# Editing a minibinder against a Rubrobacter MIP18 family-like protein

The target is a MIP18 family-like domain-containing protein from Rubrobacter, possibly represented here by a single domain.

Target sequence: MPGAEEVRDALREVLDPEYPISLVDLGLIRGVEVDGGVARIKLTYTCMGCPAMDMIQDDIRERLLRMEGIEEVDIEVVWDSWSRRDITPLGRKKLREVGVV

Its site includes loops spanning Leu15 to Pro20 and Thr46 to Ala52, helical residues such as Asp54, Met55 and Asp59, and Val98 and Val100 near the end of the chain. The binder has 92 residues and meets this site with helices 3 and 4.

Starting design: DAIREARRAPPPPFVRSEAEVDAFRRLYERVADEMLREAGGSPRLRRLAILYGRYGAAILELQKDPSKPGYAEDLQRRADRLLRLFEIERSR

Structure prediction before any mutation:
Amino acid sequence: MPGAEEVRDALREVLDPEYPISLVDLGLIRGVEVDGGVARIKLTYTCMGCPAMDMIQDDIRERLLRMEGIEEVDIEVVWDSWSRRDITPLGRKKLREVGVV
Amino acid sequence: DAIREARRAPPPPFVRSEAEVDAFRRLYERVADEMLREAGGSPRLRRLAILYGRYGAAILELQKDPSKPGYAEDLQRRADRLLRLFEIERSR
């Protein structure tokens, strides 16, 4: 049975559609819990009305439902403010390497 | 081509006639369509193209709402970044 850390590690494989880094490194994943085969994800966005919102949610569900023992994914959008400070040091390194910034 | 035209196009206006809004919408759509054609079978490049079109639509909706100053300009900067990402990643 995968736990919260295994789910979070899987989310490191899910890239943001705009920034070429994972959702975890971009700082969008605000909570991960696993309860009886249900992965519960707290997700934020970089802007209100983000055009990529449904892409991100679909990608999360697709990746996590491939995990053995995960039968359902519940995504709660949270209203935490996001800023560039939420990008991890690894995420910043990756963005510099591709020349986006 | 449409990509070069988009890079030279003026920023979309805050408030414009319906004809001008339609012209900008068609430009964003043409750019996204050209990006899709040039993306071939690359899932990553196809997603950049789709997002570009979505950013264009969002920019035009925000230009109708004066209660959110600066948001359309921020989205335009992000759309420009999507074009740069597309060009960088296609050339690899």
């Amino acid at each position: 049975m995968p736990g919260a850390e295994e789910v979070r590690d899987a989310l490191r494989e899910v890239l943001d559609p705009e920034y070429p880094i994972s959702l975890v490194d971009l700082g969008l994943i605000r909570g991960v819990e696993v309860d009886g085969g249900v992965a519960r994800i707290k997700l934020t966005y970089t802007c209100m009305g983000c055009p990529a919102m449904d892409m991100i949610q679909d990608d999360i569900r697709e990746r996590l439902l491939r995990m053995e023992g995960i039968e359902e994914v519940d995504i709660e959008v949270v209203w935490d403010s996001w800023s560039r400070r939420d990008i991890t040091p690894l995420g910043r390194k990756k963005l510099r390497e591709v020349g986006v910034v | 081509d449409a990509i070069r035209e988009a890079r030279r196009a003026p920023p979309p206006p805050f408030v414009r006639s319906e004809a001008e809004v339609d012209a900008f919408r068609r430009l964003y759509e043409r750019v996204a369509d050209e990006m899709l054609r040039e993306a071939g079978g690359s899932p990553r490049l196809r997603r950049l193209a789709i997002l570009y079109g979505r950013y264009g639509a969002a920019i035009l909706e925000l230009q109708k709402d004066p209660s959110k100053p600066g948001y359309a300009e921020d989205l335009q900067r992000r759309a420009d970044r999507l074009l740069r990402l597309f060009e960088i990643e296609r050339s690899r």

All structures and binding outcomes here are computer predictions, not measurements. Each mutant is made from, and compared with, the best design so far. Residues are the binder's unless assigned to the target.

## R92M

The R92M mutant's predicted engagement with the target remains about steady. Arg92, the last residue, only grazes the target's Val98, and methionine finds no lasting contact, so little seems to be at stake. The edit is not kept.

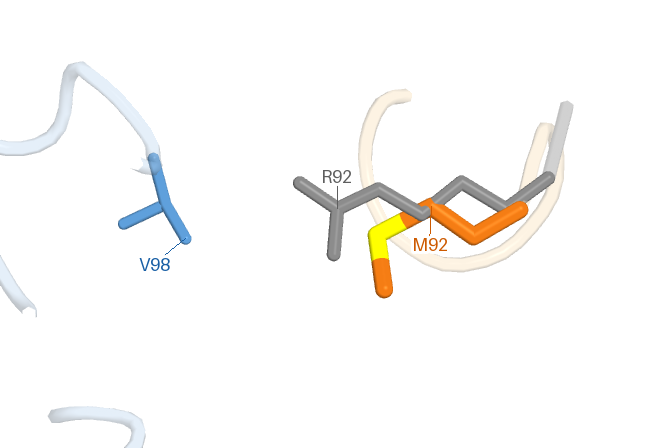
R92M near the target's Val98, with the old side chain gray, the new one orange and target residues blue. Each close-up shows one of several predicted models, with close polar atoms joined by dashes; the text follows the consensus of the predictions, so the two can differ.

## R54F

R54F, in helix 3, is predicted to weaken binding. Arg54 forms a salt bridge with the target's Asp54, hydrogen-bonds to its Pro51 backbone and lies against its Pro51 and Met55. The mutant cannot be placed reliably, probably because phenylalanine offers packing but neither polar interaction. Arginine stays.

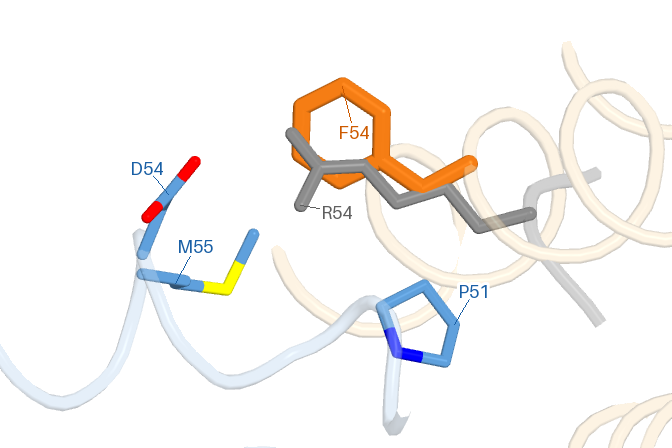
R54F beside the target's Pro51, Asp54 and Met55.

## R47Q

In predicted binding, R47Q underperforms the best design so far. Arg47, in helix 3, pairs with the target's Asp59. Glutamine is shorter and neutral, and the mutant's position is uncertain, suggesting that the salt bridge matters. The edit is dropped.

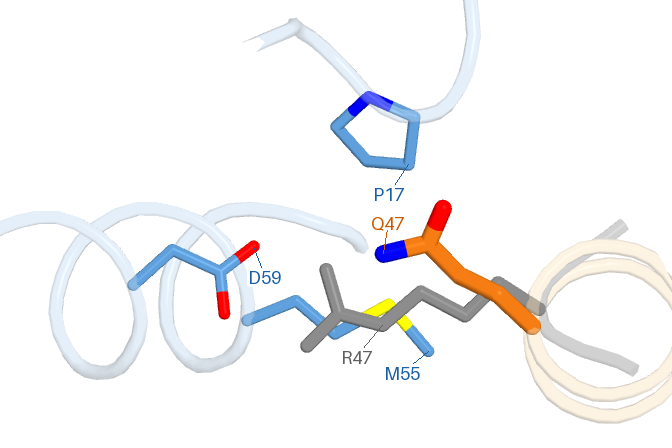
R47Q with the target's Pro17, Met55 and Asp59.

## Y55N

The Y55N mutant's engagement likely intensifies. Tyr55, in helix 3, hydrogen-bonds to the target's Glu18 and rests on its Glu18 and Pro51, whereas asparagine only brushes that proline. Elsewhere, Arg44 gains packing on the target's Pro20 and Arg81 on its Tyr19, while Leu85 trades its Pro20 for Glu18. The benefit may lie in this resettling, since the local contacts do not explain it. Y55N is carried forward.

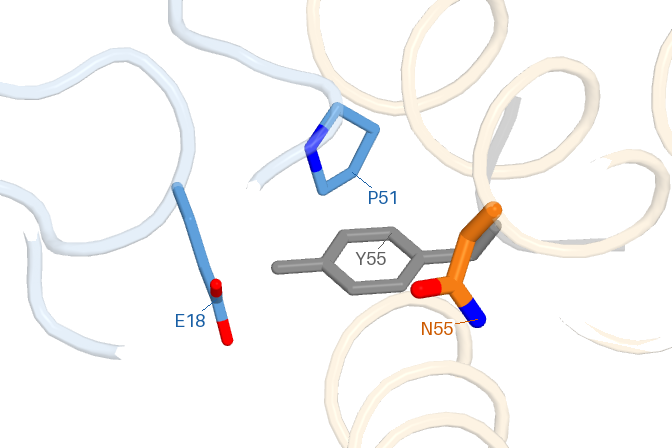
Y55N beside the target's Glu18 and Pro51.

## A32V

A32V, in helix 2, leaves predicted binding much as it is. Neither side chain holds a contact with the target. Arg81 comes near the target's like-charged Arg84, without evident cost. Alanine stays.

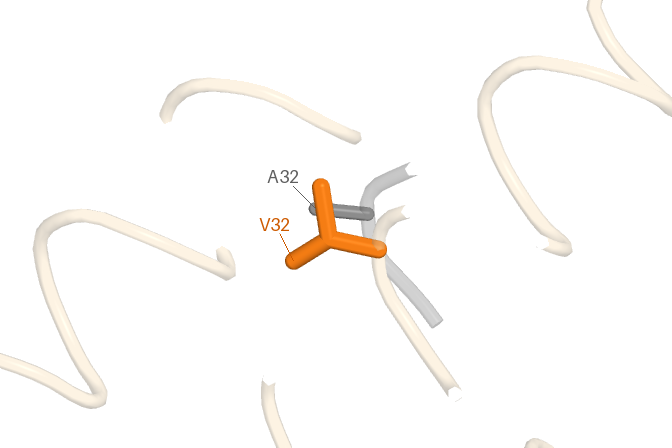
A32V, with no target residue close enough to draw.

## R44L and R78I

This double mutant is predicted to fall far short of the best design so far. Arg44, in helix 3, hydrogen-bonds to the target's backbone at Pro17 and Glu18. Arg78, in helix 4, forms a salt bridge with the target's Glu18 and a hydrogen bond with its Thr46. Aliphatic side chains can make none of these bonds, and no dependable arrangement emerges. Both edits are discarded, their separate costs unknown.

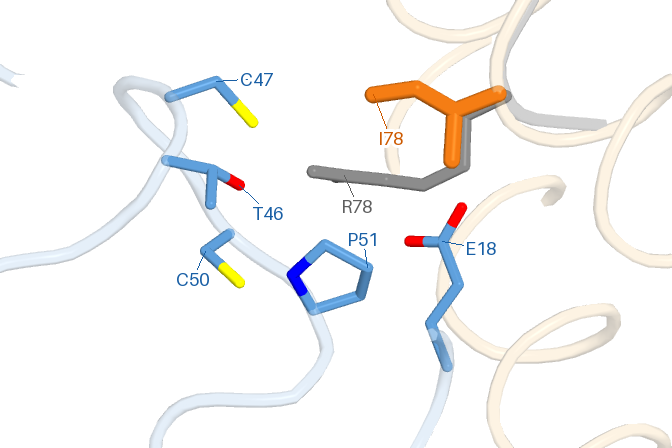
R78I laid onto the earlier design's pose, near the target's Glu18, Thr46 and Cys47.

## R81Y

The R81Y mutant's engagement likely fades sharply. Arg81, in helix 4, makes a salt bridge with the target's Glu18 and both hydrogen-bonds to and leans on its Tyr19. The mutant has no clear placement, perhaps because a rigid, neutral ring cannot replace a flexible cation here. Arginine is retained.

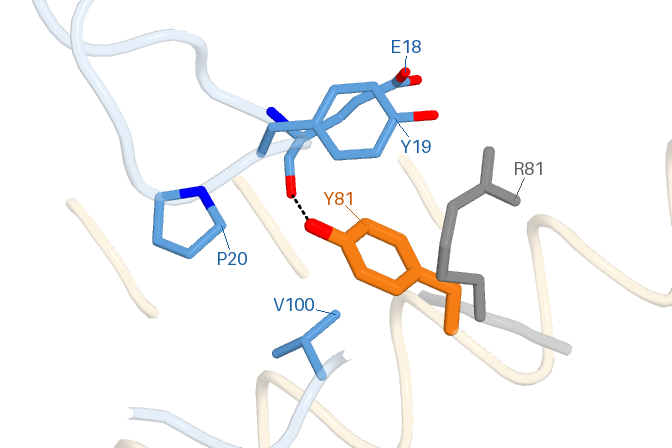
R81Y among the target's Glu18, Tyr19, Pro20 and Val100.

## R44I

R44I, in helix 3, is predicted to weaken binding greatly. Isoleucine cannot donate Arg44's hydrogen bonds to the target's Pro17 and Glu18 backbone, which may be why the complex becomes ill-defined. An edit at position 44 alone is thus enough for a large loss, and it is rejected.

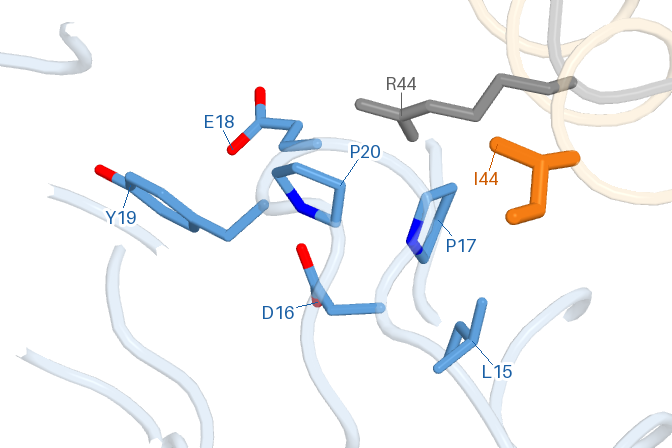
R44I at the target's loop from Leu15 to Pro20.

## L48H and L75F

In predicted binding, this pair outperforms the best design so far. Leu48, in helix 3, only skims the target's Pro17 and Glu18, while histidine hydrogen-bonds to that glutamate's backbone. Leu75, in helix 4, has no stable contact, while phenylalanine reaches the target's Pro51. Arg44 also shifts a backbone bond from the target's Pro17 to its Asp16.

A donor facing exposed backbone and an aromatic ring against proline are both plausible gains, but neither is tested alone. Both edits are carried forward.

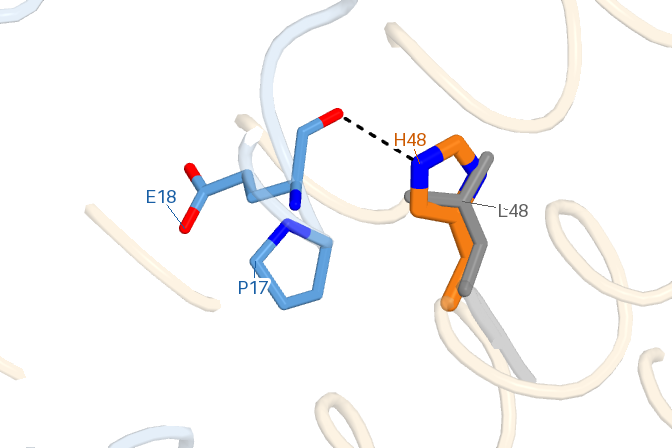
L48H beside the target's Pro17 and Glu18.

## R84Y

The R84Y mutant's engagement likely holds about steady. In helix 4, Arg84 hardly reaches the target's Val100. Tyrosine packs there and hydrogen-bonds to the target's Val98 backbone, and Arg81 also meets that Val100. The added contacts bring no clear benefit, so the edit is not kept.

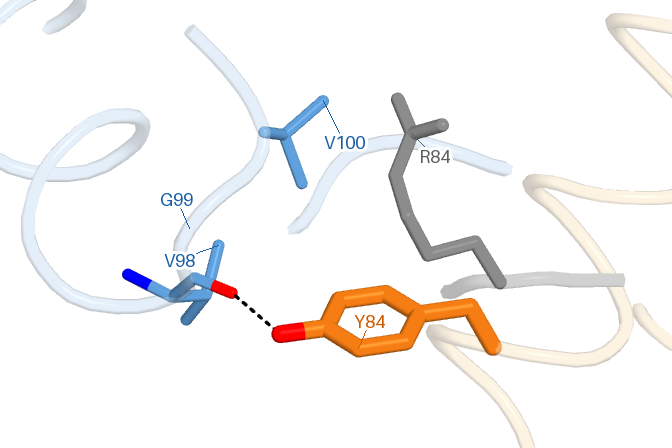
R84Y with the target's Val98, Gly99 and Val100.

## R44Y and R81Y

Together, R44Y and R81Y are predicted to weaken binding severely. They remove the arginines that bond to the target's Asp16, Glu18 and Tyr19, and the mutant cannot be positioned with confidence. R81Y was already very costly alone, so this says little about Tyr44. Neither edit is kept.

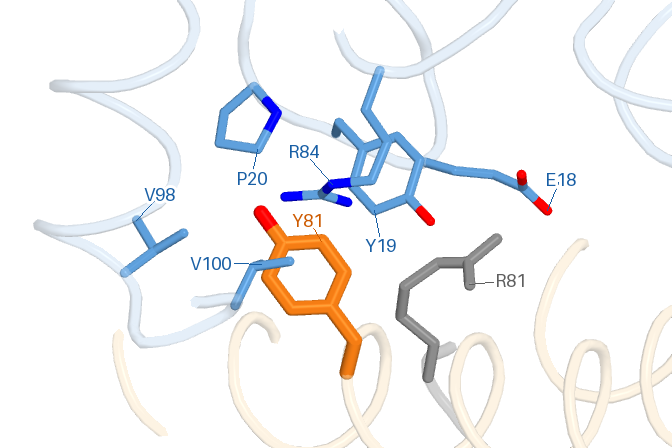
R81Y in the double mutant, near the target's Glu18, Tyr19, Pro20 and Val100.

## R92K

R92K is predicted to bind less well than the best design so far. Lysine keeps the terminal charge but loses the faint touch on the target's Val98. Methionine lost it too without penalty, so the contacts leave this result unexplained. Arg92 stays.

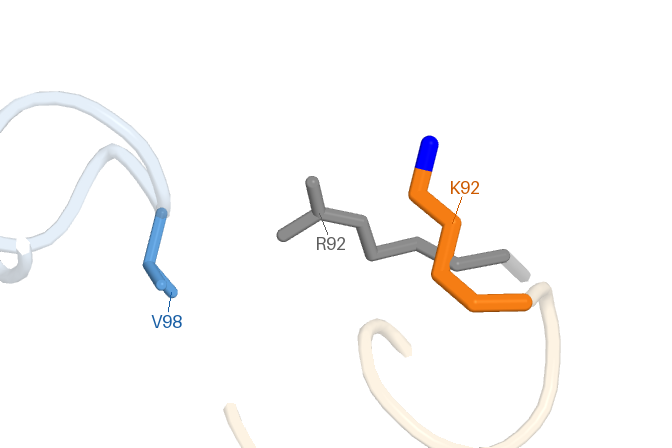
R92K near the target's Val98.

## L85W

The L85W mutant's engagement likely fades. Leu85, in helix 4, sits against the target's Glu18, Tyr19 and Val100. Tryptophan keeps these and adds its Pro20, but His48 loses its bond to the target's Glu18 backbone. The larger ring may nudge the binder out of position. Leucine is retained.

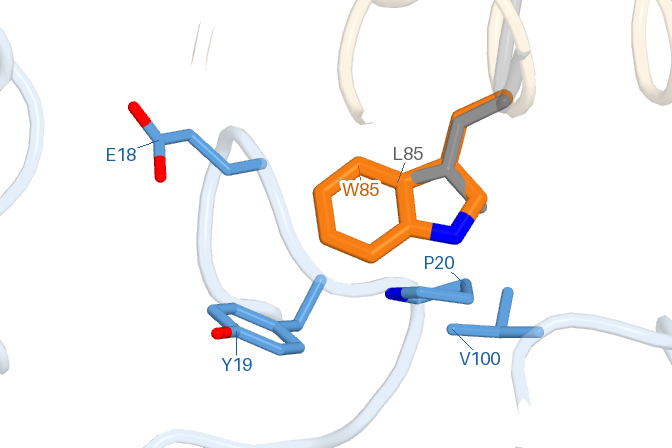
L85W against the target's Glu18, Tyr19, Pro20 and Val100.

## F75T and R78M

F75T and R78M, both in helix 4, are together predicted to weaken binding greatly. Phe75 covers the target's Pro51, and Arg78 now rests on its Cys47. Shrinking one and neutralizing the other may loosen the hold on this loop, as no convincing arrangement remains. Either edit could be responsible, and both are dropped.

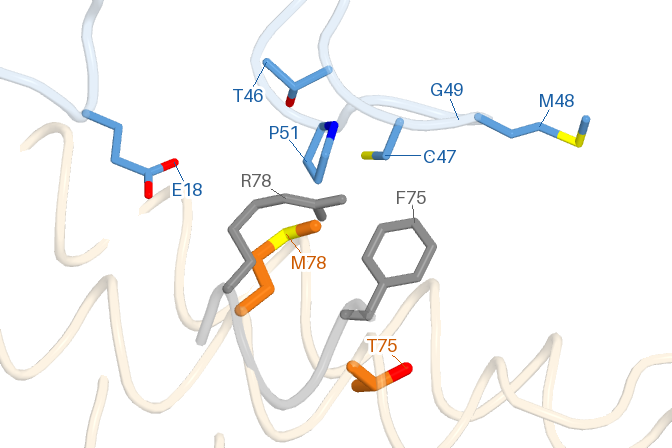
F75T and R78M laid onto the earlier design's pose, near the target's Cys47 and Pro51.

## R44Q

In predicted binding, R44Q trails the best design so far. Arg44 bonds to the target's backbone at Asp16 and Glu18 and lies on its Pro20. Glutamine bonds at the target's Pro17 and Glu18 instead and loses that packing. The drop is milder than with isoleucine, suggesting that hydrogen bonding helps but arginine's length or charge also matters. Arginine stays.

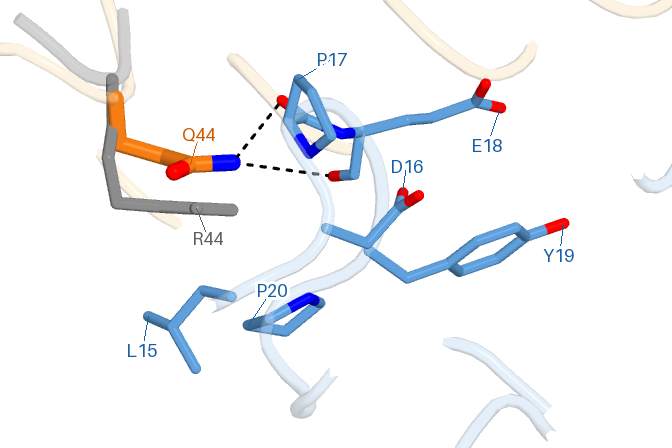
R44Q at the target's loop from Leu15 to Pro20.

## N55Y

The N55Y mutant's engagement likely intensifies greatly. Where asparagine just grazes the target's Pro51, tyrosine again packs on its Pro51 and Glu18 and hydrogen-bonds to that glutamate. Arg81 also gains contact with the target's Val100.

This reverses an edit that helped earlier. His48 and Phe75 have arrived since and touch the same target residues, so tyrosine's value probably depends on its neighbors. N55Y is carried forward.

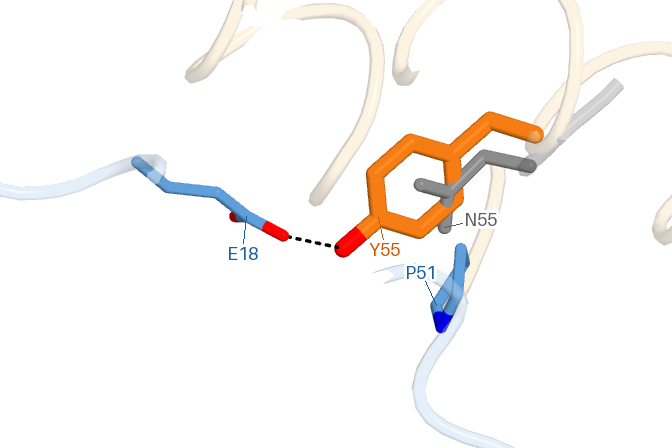
N55Y beside the target's Glu18 and Pro51.

## Y55W

Y55W, in helix 3, is predicted to weaken binding. Tryptophan still bonds to the target's Glu18 and touches its Pro51, but no longer packs on the glutamate. Phe75 also loses the target's Cys47 and Pro51, suggesting that the wider ring crowds it. Tyrosine is retained.

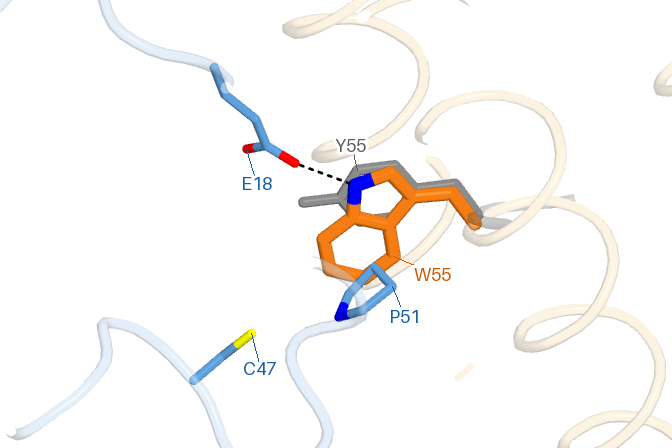
Y55W among the target's Glu18, Cys47 and Pro51.

## The overall best design

The N55Y mutant is best overall, with a confidently modelled interface and far better predicted binding than the start. Because Tyr55 is restored, it differs only by L48H and L75F.

Final design: DAIREARRAPPPPFVRSEAEVDAFRRLYERVADEMLREAGGSPRLRRHAILYGRYGAAILELQKDPSKPGYAEDFQRRADRLLRLFEIERSR

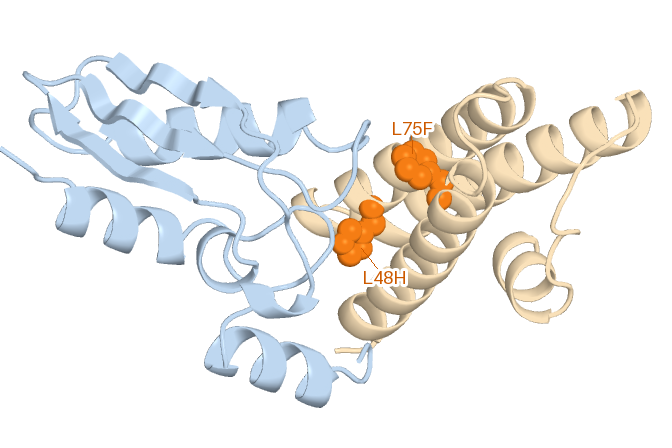
The final complex, with the target pale blue, the binder pale orange and side chains that differ from the start as orange spheres.

## What this target wants from a binder

The predictions favor hydrogen-bond donors along the target's Asp16 to Tyr19 loop: arginine at binder positions 44 and 81, and histidine at 48, though that was introduced only with Phe75. They also favor Arg47 and Arg54 opposite the target's Asp59 and Asp54. Arg78 reaches the target's Thr46 and Cys47, but is never tested alone.

Around the target's Pro51, the favored combination is Tyr55 with Phe75. Leu85 suits the target's Tyr19 and Val100, while Ile50, Leu51 and Leu82 supply further, untested packing.

The predictions argue against replacing the arginines at 44, 47, 54 and 81 with neutral side chains, and against tryptophan at 55 or 85, where added bulk appears to cost neighboring contacts. Edits at 32, 84 and 92 bring no predicted gain. As position 55 shows, a preference is worth checking again once nearby residues change.